The starting design is a 64-residue minibinder that lays its second and third helices across the β-strands of its target, bacterial holo-[acyl-carrier-protein] synthase.

Target: MIGIDIVEIERIASILQRYGDKFLRRVFSEEEIALYKNHKKRVSFLAGRFAVKEAVMKALGRYISWDRIEILGEEKPYANIEGKTGIPLMLSISHTKTLAVAVAIVSDHPLTADTRR

Starting binder: VPSLPGLSKPEALAAYLATYLYPGVSPEEVVRSIREAAERRGKDPDEVAELAADALLRELRRRQ

The predicted pose of the binder on its target:
């Protein structure tokens, strides 16, 4: 099971300009917002994290409220979903100047548990 | 890796990387996901495929 989504960075910028904290609190947990506030490229960061939430829903094949999909970690993103940790998902994000792309793959293989690395 | 007819080079690369990293993922599922994301956002499927391949390549590099 795989999910892919893209988000225009400028669209996130426009939503932030218009709605500010209302948008942030509707989509992101407090812990996610803390990561955002510490990040130098804040809008691009949020675009990627929003794209990951959409990709995760597609990979899992069900609707989950955005604020119940928590995307954490700075260099290697991981997901807590509906308060549950250890969800077997590979998450990866790539950016251009204008787009964020997220890939989410359900992993029942222990690649994330490979201890040799 | 996939020899699916009608694939662009970036679609083939994304499908190859995804199935190499996660053998349980089918190439058809990867391509469908790319094309659906592109259609939903009004973007060129090749552009989405290139970015998806970039994301998968980053994961491959993290494992090495």
């Amino acid at each position: 099971m795989i999910g892919i989504d893209i988000v225009e960075i400028e669209r996130i910028a426009s939503i932030l300009q218009r709605y500010g904290d209302k948008f942030l609190r509707r989509v992101f947990s407090e812990e996610e917002i803390a990561l955002y506030k510490n990040h130098k490229k804040r809008v691009s960061f949020l675009a990627g994290r929003f794209a990951v939430k959409e990709a995760v829903m597609k990979a899992l094949g069900r609707y989950i409220s955005w604020d119940r999909i928590e995307i954490l970690g700075e260099e290697k993103p991981y997901a807590n979903i509906e308060g549950k940790t250890g969800i077997p998902l590979m998450l990866s994000i790539s950016h251009t100047k204008t787009l964020a792309v997220a890939v989410a793959i359900v992993s029942d293989h222990p690649l994330t548990a490979d201890t040799r690395r | 890796v996939p020899s699916l007819p009608g694939l662009s080079k970036p679609e083939a690369l994304a499908a190859y990387l995804a199935t190499y990293l996660y053998p349980g993922v089918s190439p058809e599922e990867v391509v469908r996901s790319i094309r659906e994301a592109a259609e939903r956002r009004g973007k060129d499927p090749d552009e989405v495929a290139e970015l998806a391949a970039d994301a998968l390549l980053r994961e491959l590099r993290r494992r090495q």

Helix 2 follows the target's Ile2, Ile4 and Ile6, while helix 3 covers the strands bearing Met90, Ser92 and Val101. All structures here are predicted, and the changes in binding are computed from them rather than measured. Each mutant is made from the best design so far, called the reference, and its replacement is kept only if it ranks better.

## Mutant 1: E59F

Problem: Glu59, in binder helix 3, rests against target Met90. How does phenylalanine fare there?

Solution: Predicted affinity decreases sharply. Phe59 touches target Met90 and Ser92, but contacts shift elsewhere, with binder Tyr22 leaving target Ser107. The ring may be too bulky to fit without disturbing the pose.

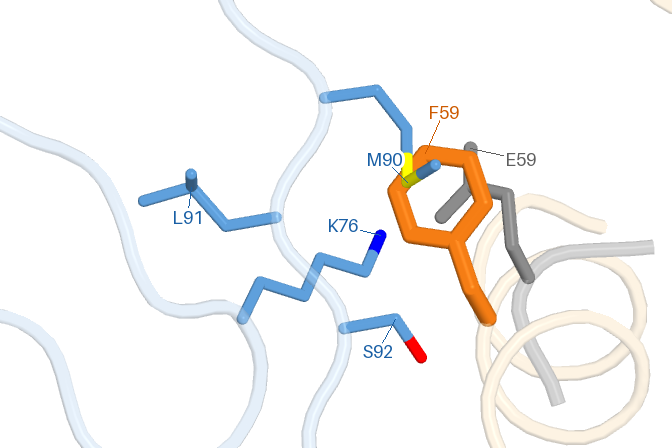
E59F near target Lys76, Met90 and Ser92, with the old side chain gray, the new one orange and target residues blue. Each close-up shows one of several predicted models, with close polar atoms joined by dashes; some don't hold up in repeat predictions, and the text doesn't count them.

## Mutant 2: Y22L

Problem: From a binder loop, Tyr22 reaches target Met90, Ile105 and Ser107. What happens with leucine?

Solution: The mutant ranks worse. Leu22 retains only Ile105, which suggests that the smaller side chain cannot span the patch the ring covers.

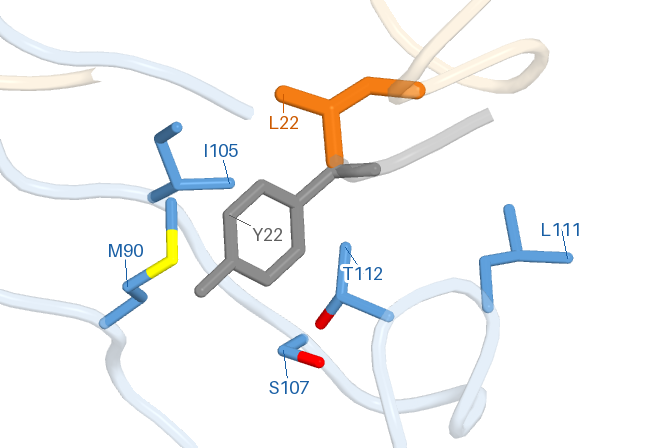
Y22L beside target Met90, Ile105 and Ser107.

## Mutant 3: A52D

Problem: Ala52, in helix 3, grazes target Ile4, Val101 and Val103. What does aspartate do here?

Solution: It ranks far worse, and the complex cannot be modelled reliably. A likely cause is the cost of stripping water from a carboxylate and placing it among hydrophobic side chains.

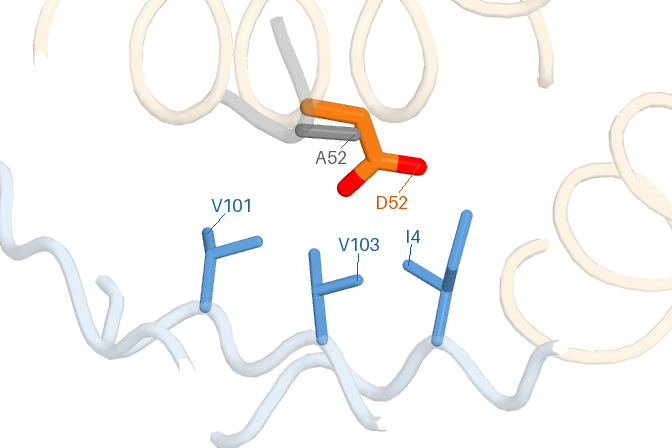
A52D with target Ile4, Val101 and Val103.

## Mutant 4: R41Y

Problem: Arg41, in helix 2, forms a salt bridge with target Asp5, touches Ile6 and hydrogen-bonds to its backbone, and lies near target Arg11. How does tyrosine compare?

Solution: Predicted affinity increases, and R41Y joins the reference. Tyr41 keeps only the packing against Ile6, while binder Ala52 and Leu56 gain contact with target Ile4 and Val103, respectively. Relief of repulsion from Arg11, along with this added packing, plausibly outweighs the lost polar bonds.

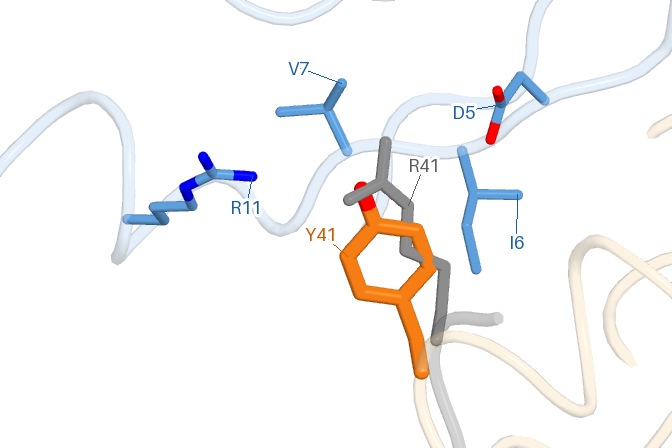
R41Y among target Asp5, Ile6, Val7 and Arg11.

## Mutant 5: G24W

Problem: Gly24, in a binder loop, has no lasting contact with the target. What follows from putting tryptophan there?

Solution: A large decrease in predicted affinity follows. Trp24 meets target Met1 and hydrogen-bonds to the Val106 backbone, but binder Tyr22 loses target Met90 and Ser107. The loop may need glycine's flexibility to position Tyr22.

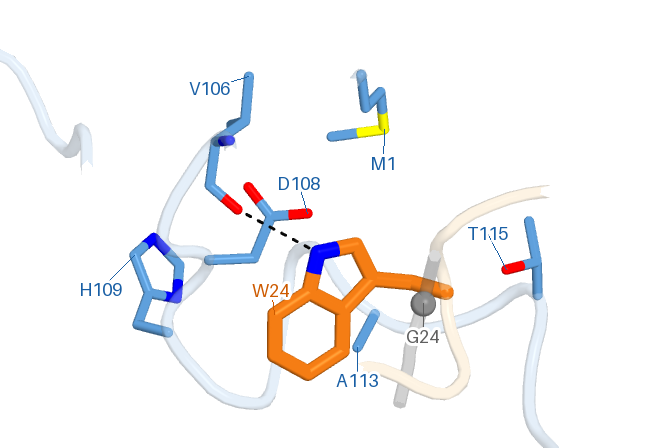
G24W near target Met1, Val106 and Asp108.

## Mutant 6: R40S

Problem: In the current reference, Arg40 of helix 2 forms a salt bridge with target Asp5. What is the effect of serine?

Solution: The design ranks far worse. Ser40 makes no stable contact, and binder Lys43 loses target Ile6 and Glu8, although Tyr41 gains target Val7 and Glu8. The long, charged arginine probably anchors this end of the helix.

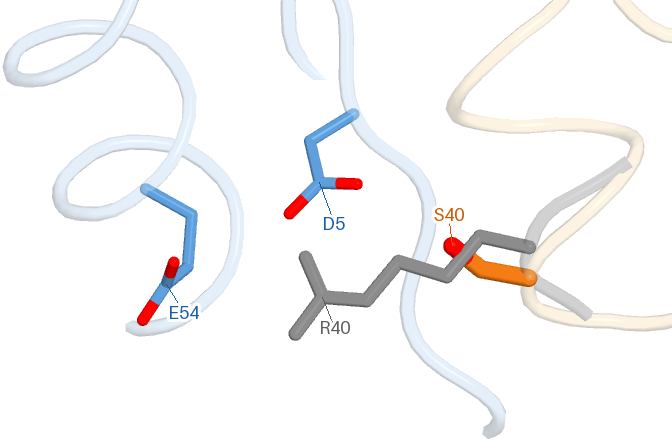
R40S with target Asp5 and Glu54.

## Mutant 7: S33A

Problem: Ser33, in helix 2, sits against target Ile4 and hydrogen-bonds to its backbone. How does alanine rank?

Solution: It ranks worse. Ala33 still touches Ile4 but has no hydroxyl for the bond, and binder Ala52 and Leu56 lose their packing. These losses may account for the result in this reference.

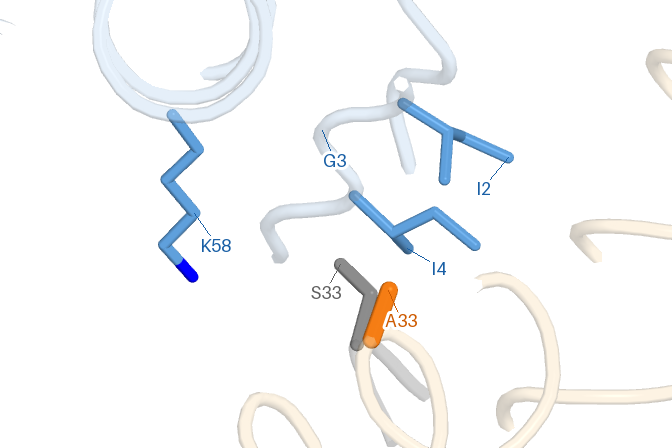
S33A beside target Ile2, Gly3 and Ile4.

## Mutant 8: A37W

Problem: Ala37, in helix 2, lightly brushes target Ile4, Asp5, Ile6 and Lys58. What comes of replacing it with tryptophan?

Solution: Predicted affinity decreases greatly, and no dependable binding pose emerges. The helix presumably runs too close to the target strand to admit an indole ring.

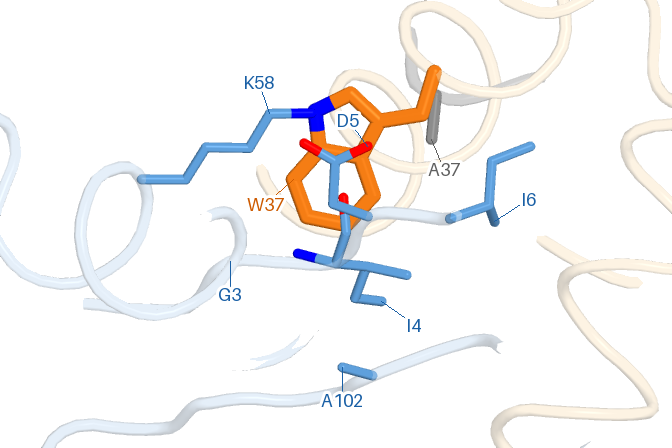
A37W laid onto the earlier design's pose, with target Ile4, Asp5, Ile6 and Lys58.

## Mutant 9: E36D

Problem: Glu36, in helix 2, has no regular partner on the target. Does shortening it to aspartate matter?

Solution: Yes, the mutant ranks far worse. Asp36 only skims target Lys58, binder Arg40 comes near that same positive charge, and Tyr22 loses target Met90. Aspartate suits helices less well than glutamate, so the cost may be indirect.

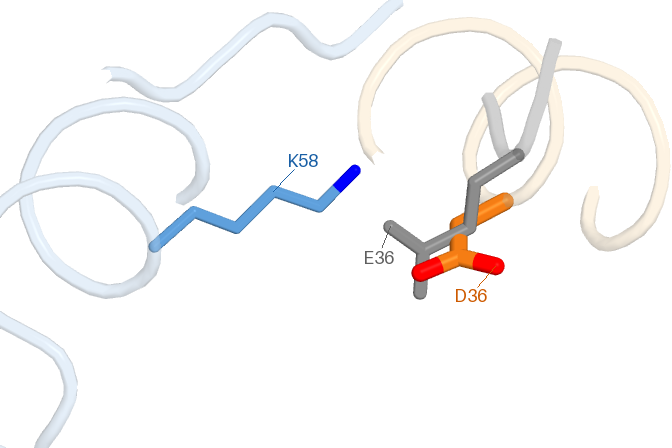
E36D near target Lys58.

## Mutant 10: R63P

Problem: Arg63, at the end of helix 3, makes no persistent target contact. How does proline do?

Solution: Predicted affinity decreases. Pro63 also stays clear of the target, and binder Glu59 gains a salt bridge with target Lys76, so the contacts do not explain the drop. Proline may distort the last helical turn.

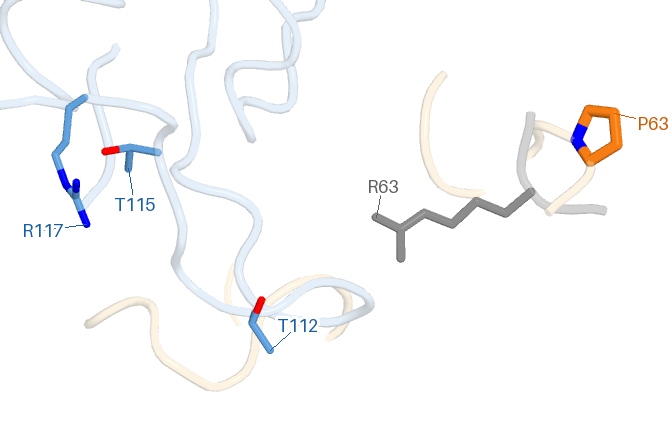
R63P with target Thr112, Thr115 and Arg117.

## Mutant 11: R58K

Problem: Arg58, in helix 3, makes glancing contact with target Ser92 and Ile93. What changes with lysine?

Solution: This mutant ranks better and becomes the reference. The binder's Lys58 hydrogen-bonds to the backbone of target Ile93. Arginine makes that bond in some earlier designs, so lysine may simply hold it more consistently.

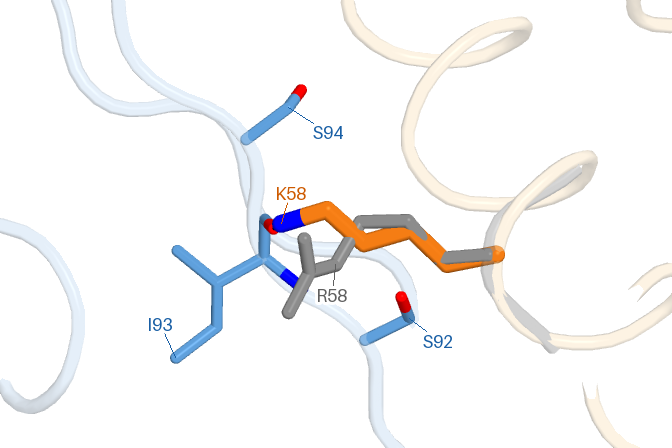
R58K beside target Ser92, Ile93 and Ser94.

## Mutant 12: R63Q

Problem: Binder Arg63 still lacks a steady partner on the target. What does glutamine do in its place?

Solution: Predicted affinity increases, and R63Q is carried forward. No contact changes to explain this. Unlike proline, glutamine is comfortable in a helix, and it may help by removing a charge from a strongly positive tail.

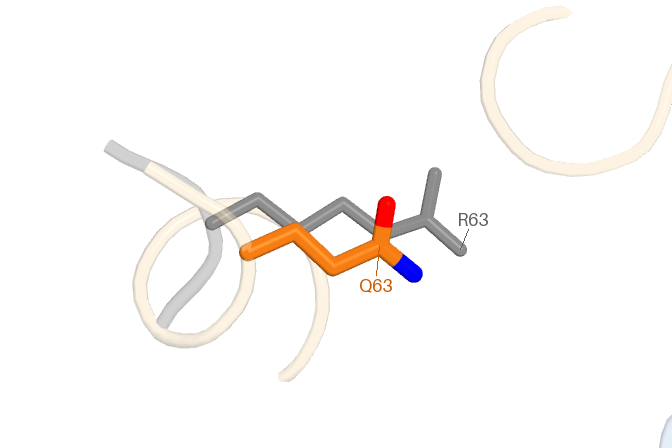
R63Q, with no target residue close enough to draw.

## Mutant 13: S33A

Problem: With R58K and R63Q in place, binder Ser33 still touches target Ile4 and bonds to its backbone. How does alanine rank against this reference?

Solution: It ranks about the same and is not kept. The hydrogen bond and the Ala52 and Leu56 contacts disappear again, but binder Ala37 now meets target Ile4, perhaps compensating. The hydroxyl's value seems to depend on the rest of the design.

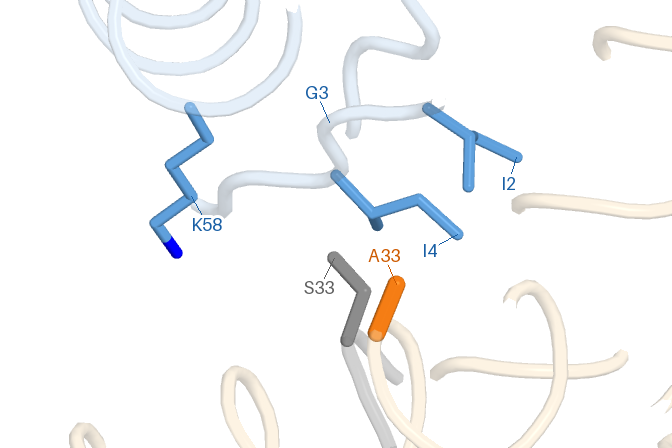
S33A with target Ile2, Gly3, Ile4 and Lys58.

## Mutant 14: E29I

Problem: Glu29, early in helix 2, hydrogen-bonds to the backbone of target Met1 and leans on Ile2. What results from isoleucine?

Solution: Predicted affinity is essentially unchanged, so the reference stands. Ile29 hardly reaches Ile2, binder Val30 loses its contact there, and Ser33 loses its hydrogen bond. The contacts do not show why these losses cost so little.

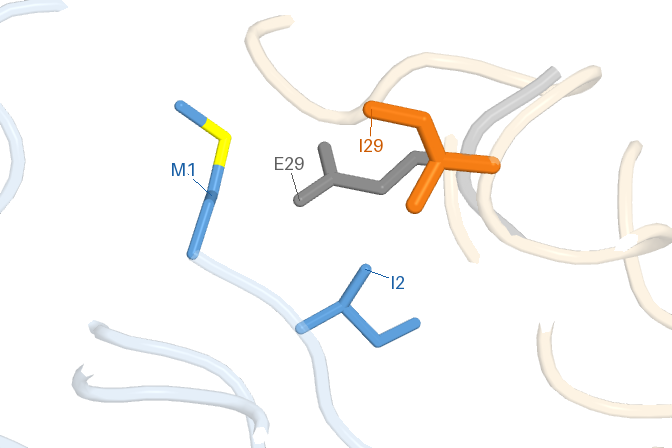
E29I beside target Met1 and Ile2.

## Mutant 15: V30L

Problem: Val30, in helix 2, lies against target Ile2. How does leucine compare?

Solution: Leucine ranks far worse and leaves the binder's placement uncertain. Both residues are hydrophobic, so the likely difficulty is fitting a longer, differently branched side chain into valine's space.

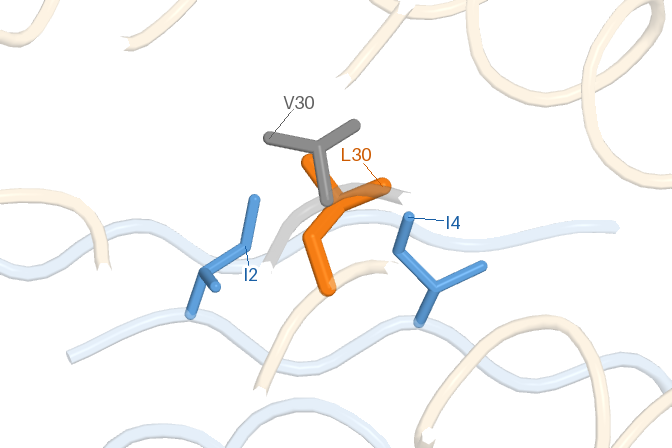
V30L with target Ile2 and Ile4.

## Mutant 16: E59W

Problem: Binder Glu59 now forms a salt bridge with target Lys76 as well as touching Met90. What happens with tryptophan?

Solution: Predicted affinity decreases steeply. Trp59 keeps Met90 but gives up the salt bridge. Binder Arg62 gains contacts, while Tyr22 loses target Met90 and Ser107. Phenylalanine also disturbs Tyr22, which points to aromatic bulk as the shared problem.

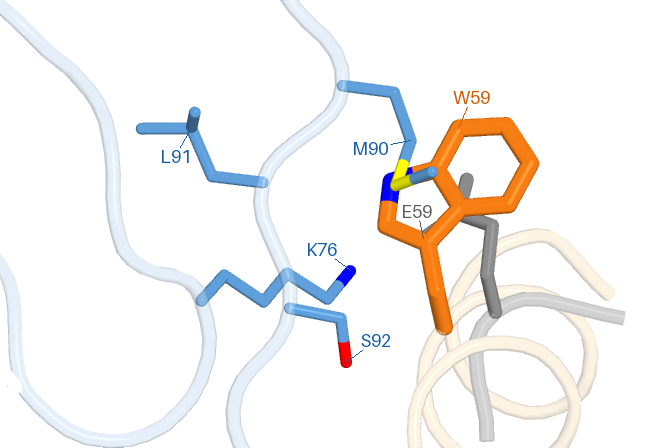
E59W near target Lys76, Met90 and Ser92.

## Mutant 17: L51Q

Problem: Leu51, in helix 3, contacts target Ser94, Thr96, Leu99 and Val101, and its backbone hydrogen-bonds to Ser94. How does glutamine fare?

Solution: The ranking holds about level, and leucine stays. Gln51 hydrogen-bonds to Ser94 and still touches Thr96 and Val101, so polar bonding may offset the reduced packing.

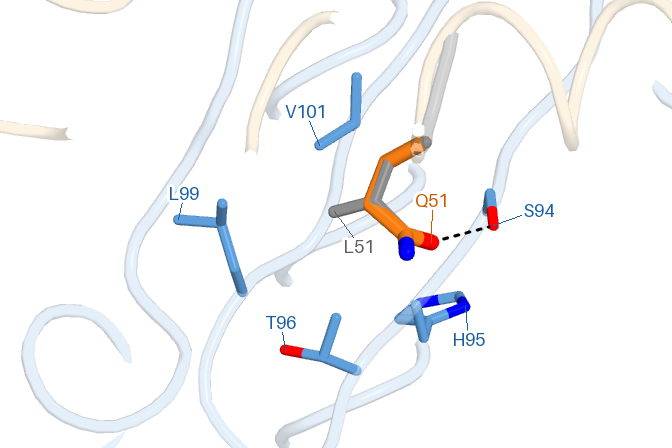
L51Q among target Ser94, Thr96, Leu99 and Val101.

## The resulting design

The best design is mutant 12, which carries R41Y, R58K and R63Q. It ranks far better than the start, and its interface is predicted with confidence.

Final binder: VPSLPGLSKPEALAAYLATYLYPGVSPEEVVRSIREAAERYGKDPDEVAELAADALLKELRRQQ

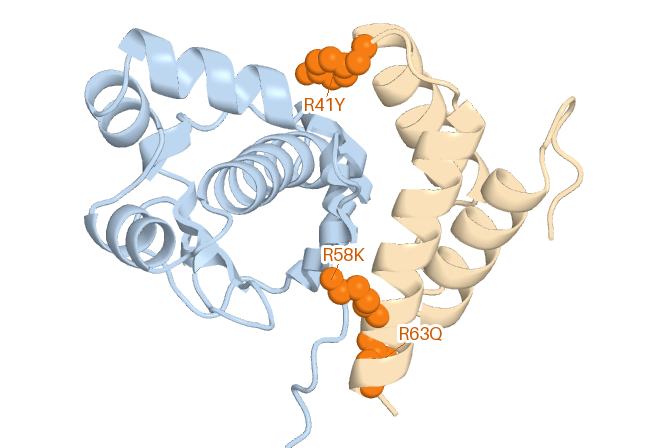
The final complex, with the target pale blue, the binder pale orange and the side chains changed by R41Y, R58K and R63Q as orange spheres.

The predictions favor a binder that fits closely over the target's hydrophobic strands. Binder Val25, Val30, Ile34, Tyr41 and Val48 cover target Ile2, Ile4 and Ile6, and the ring of Tyr22 spans target Met90, Ile105 and Ser107. Binder positions 24, 37 and 52 appear to need small residues, and position 30 prefers valine to leucine.

Charge is favored where it has a partner: binder Arg40 with target Asp5, Lys43 with Glu8, Glu59 with Lys76, and the binder's Lys58 with the Ile93 backbone. Neutral tyrosine does better than arginine at position 41, near target Arg11, as does glutamine at 63. Positions 29 and 51 tolerate the replacements tried, while serine is the safer choice at 33.

The predictions argue against tryptophan at 24 or 37, large aromatic rings at 59, an acid at 52 and the removal of Arg40. They also disfavor poor helix formers, namely aspartate at 36 and proline at 63, even where the original side chain has no steady contact with the target.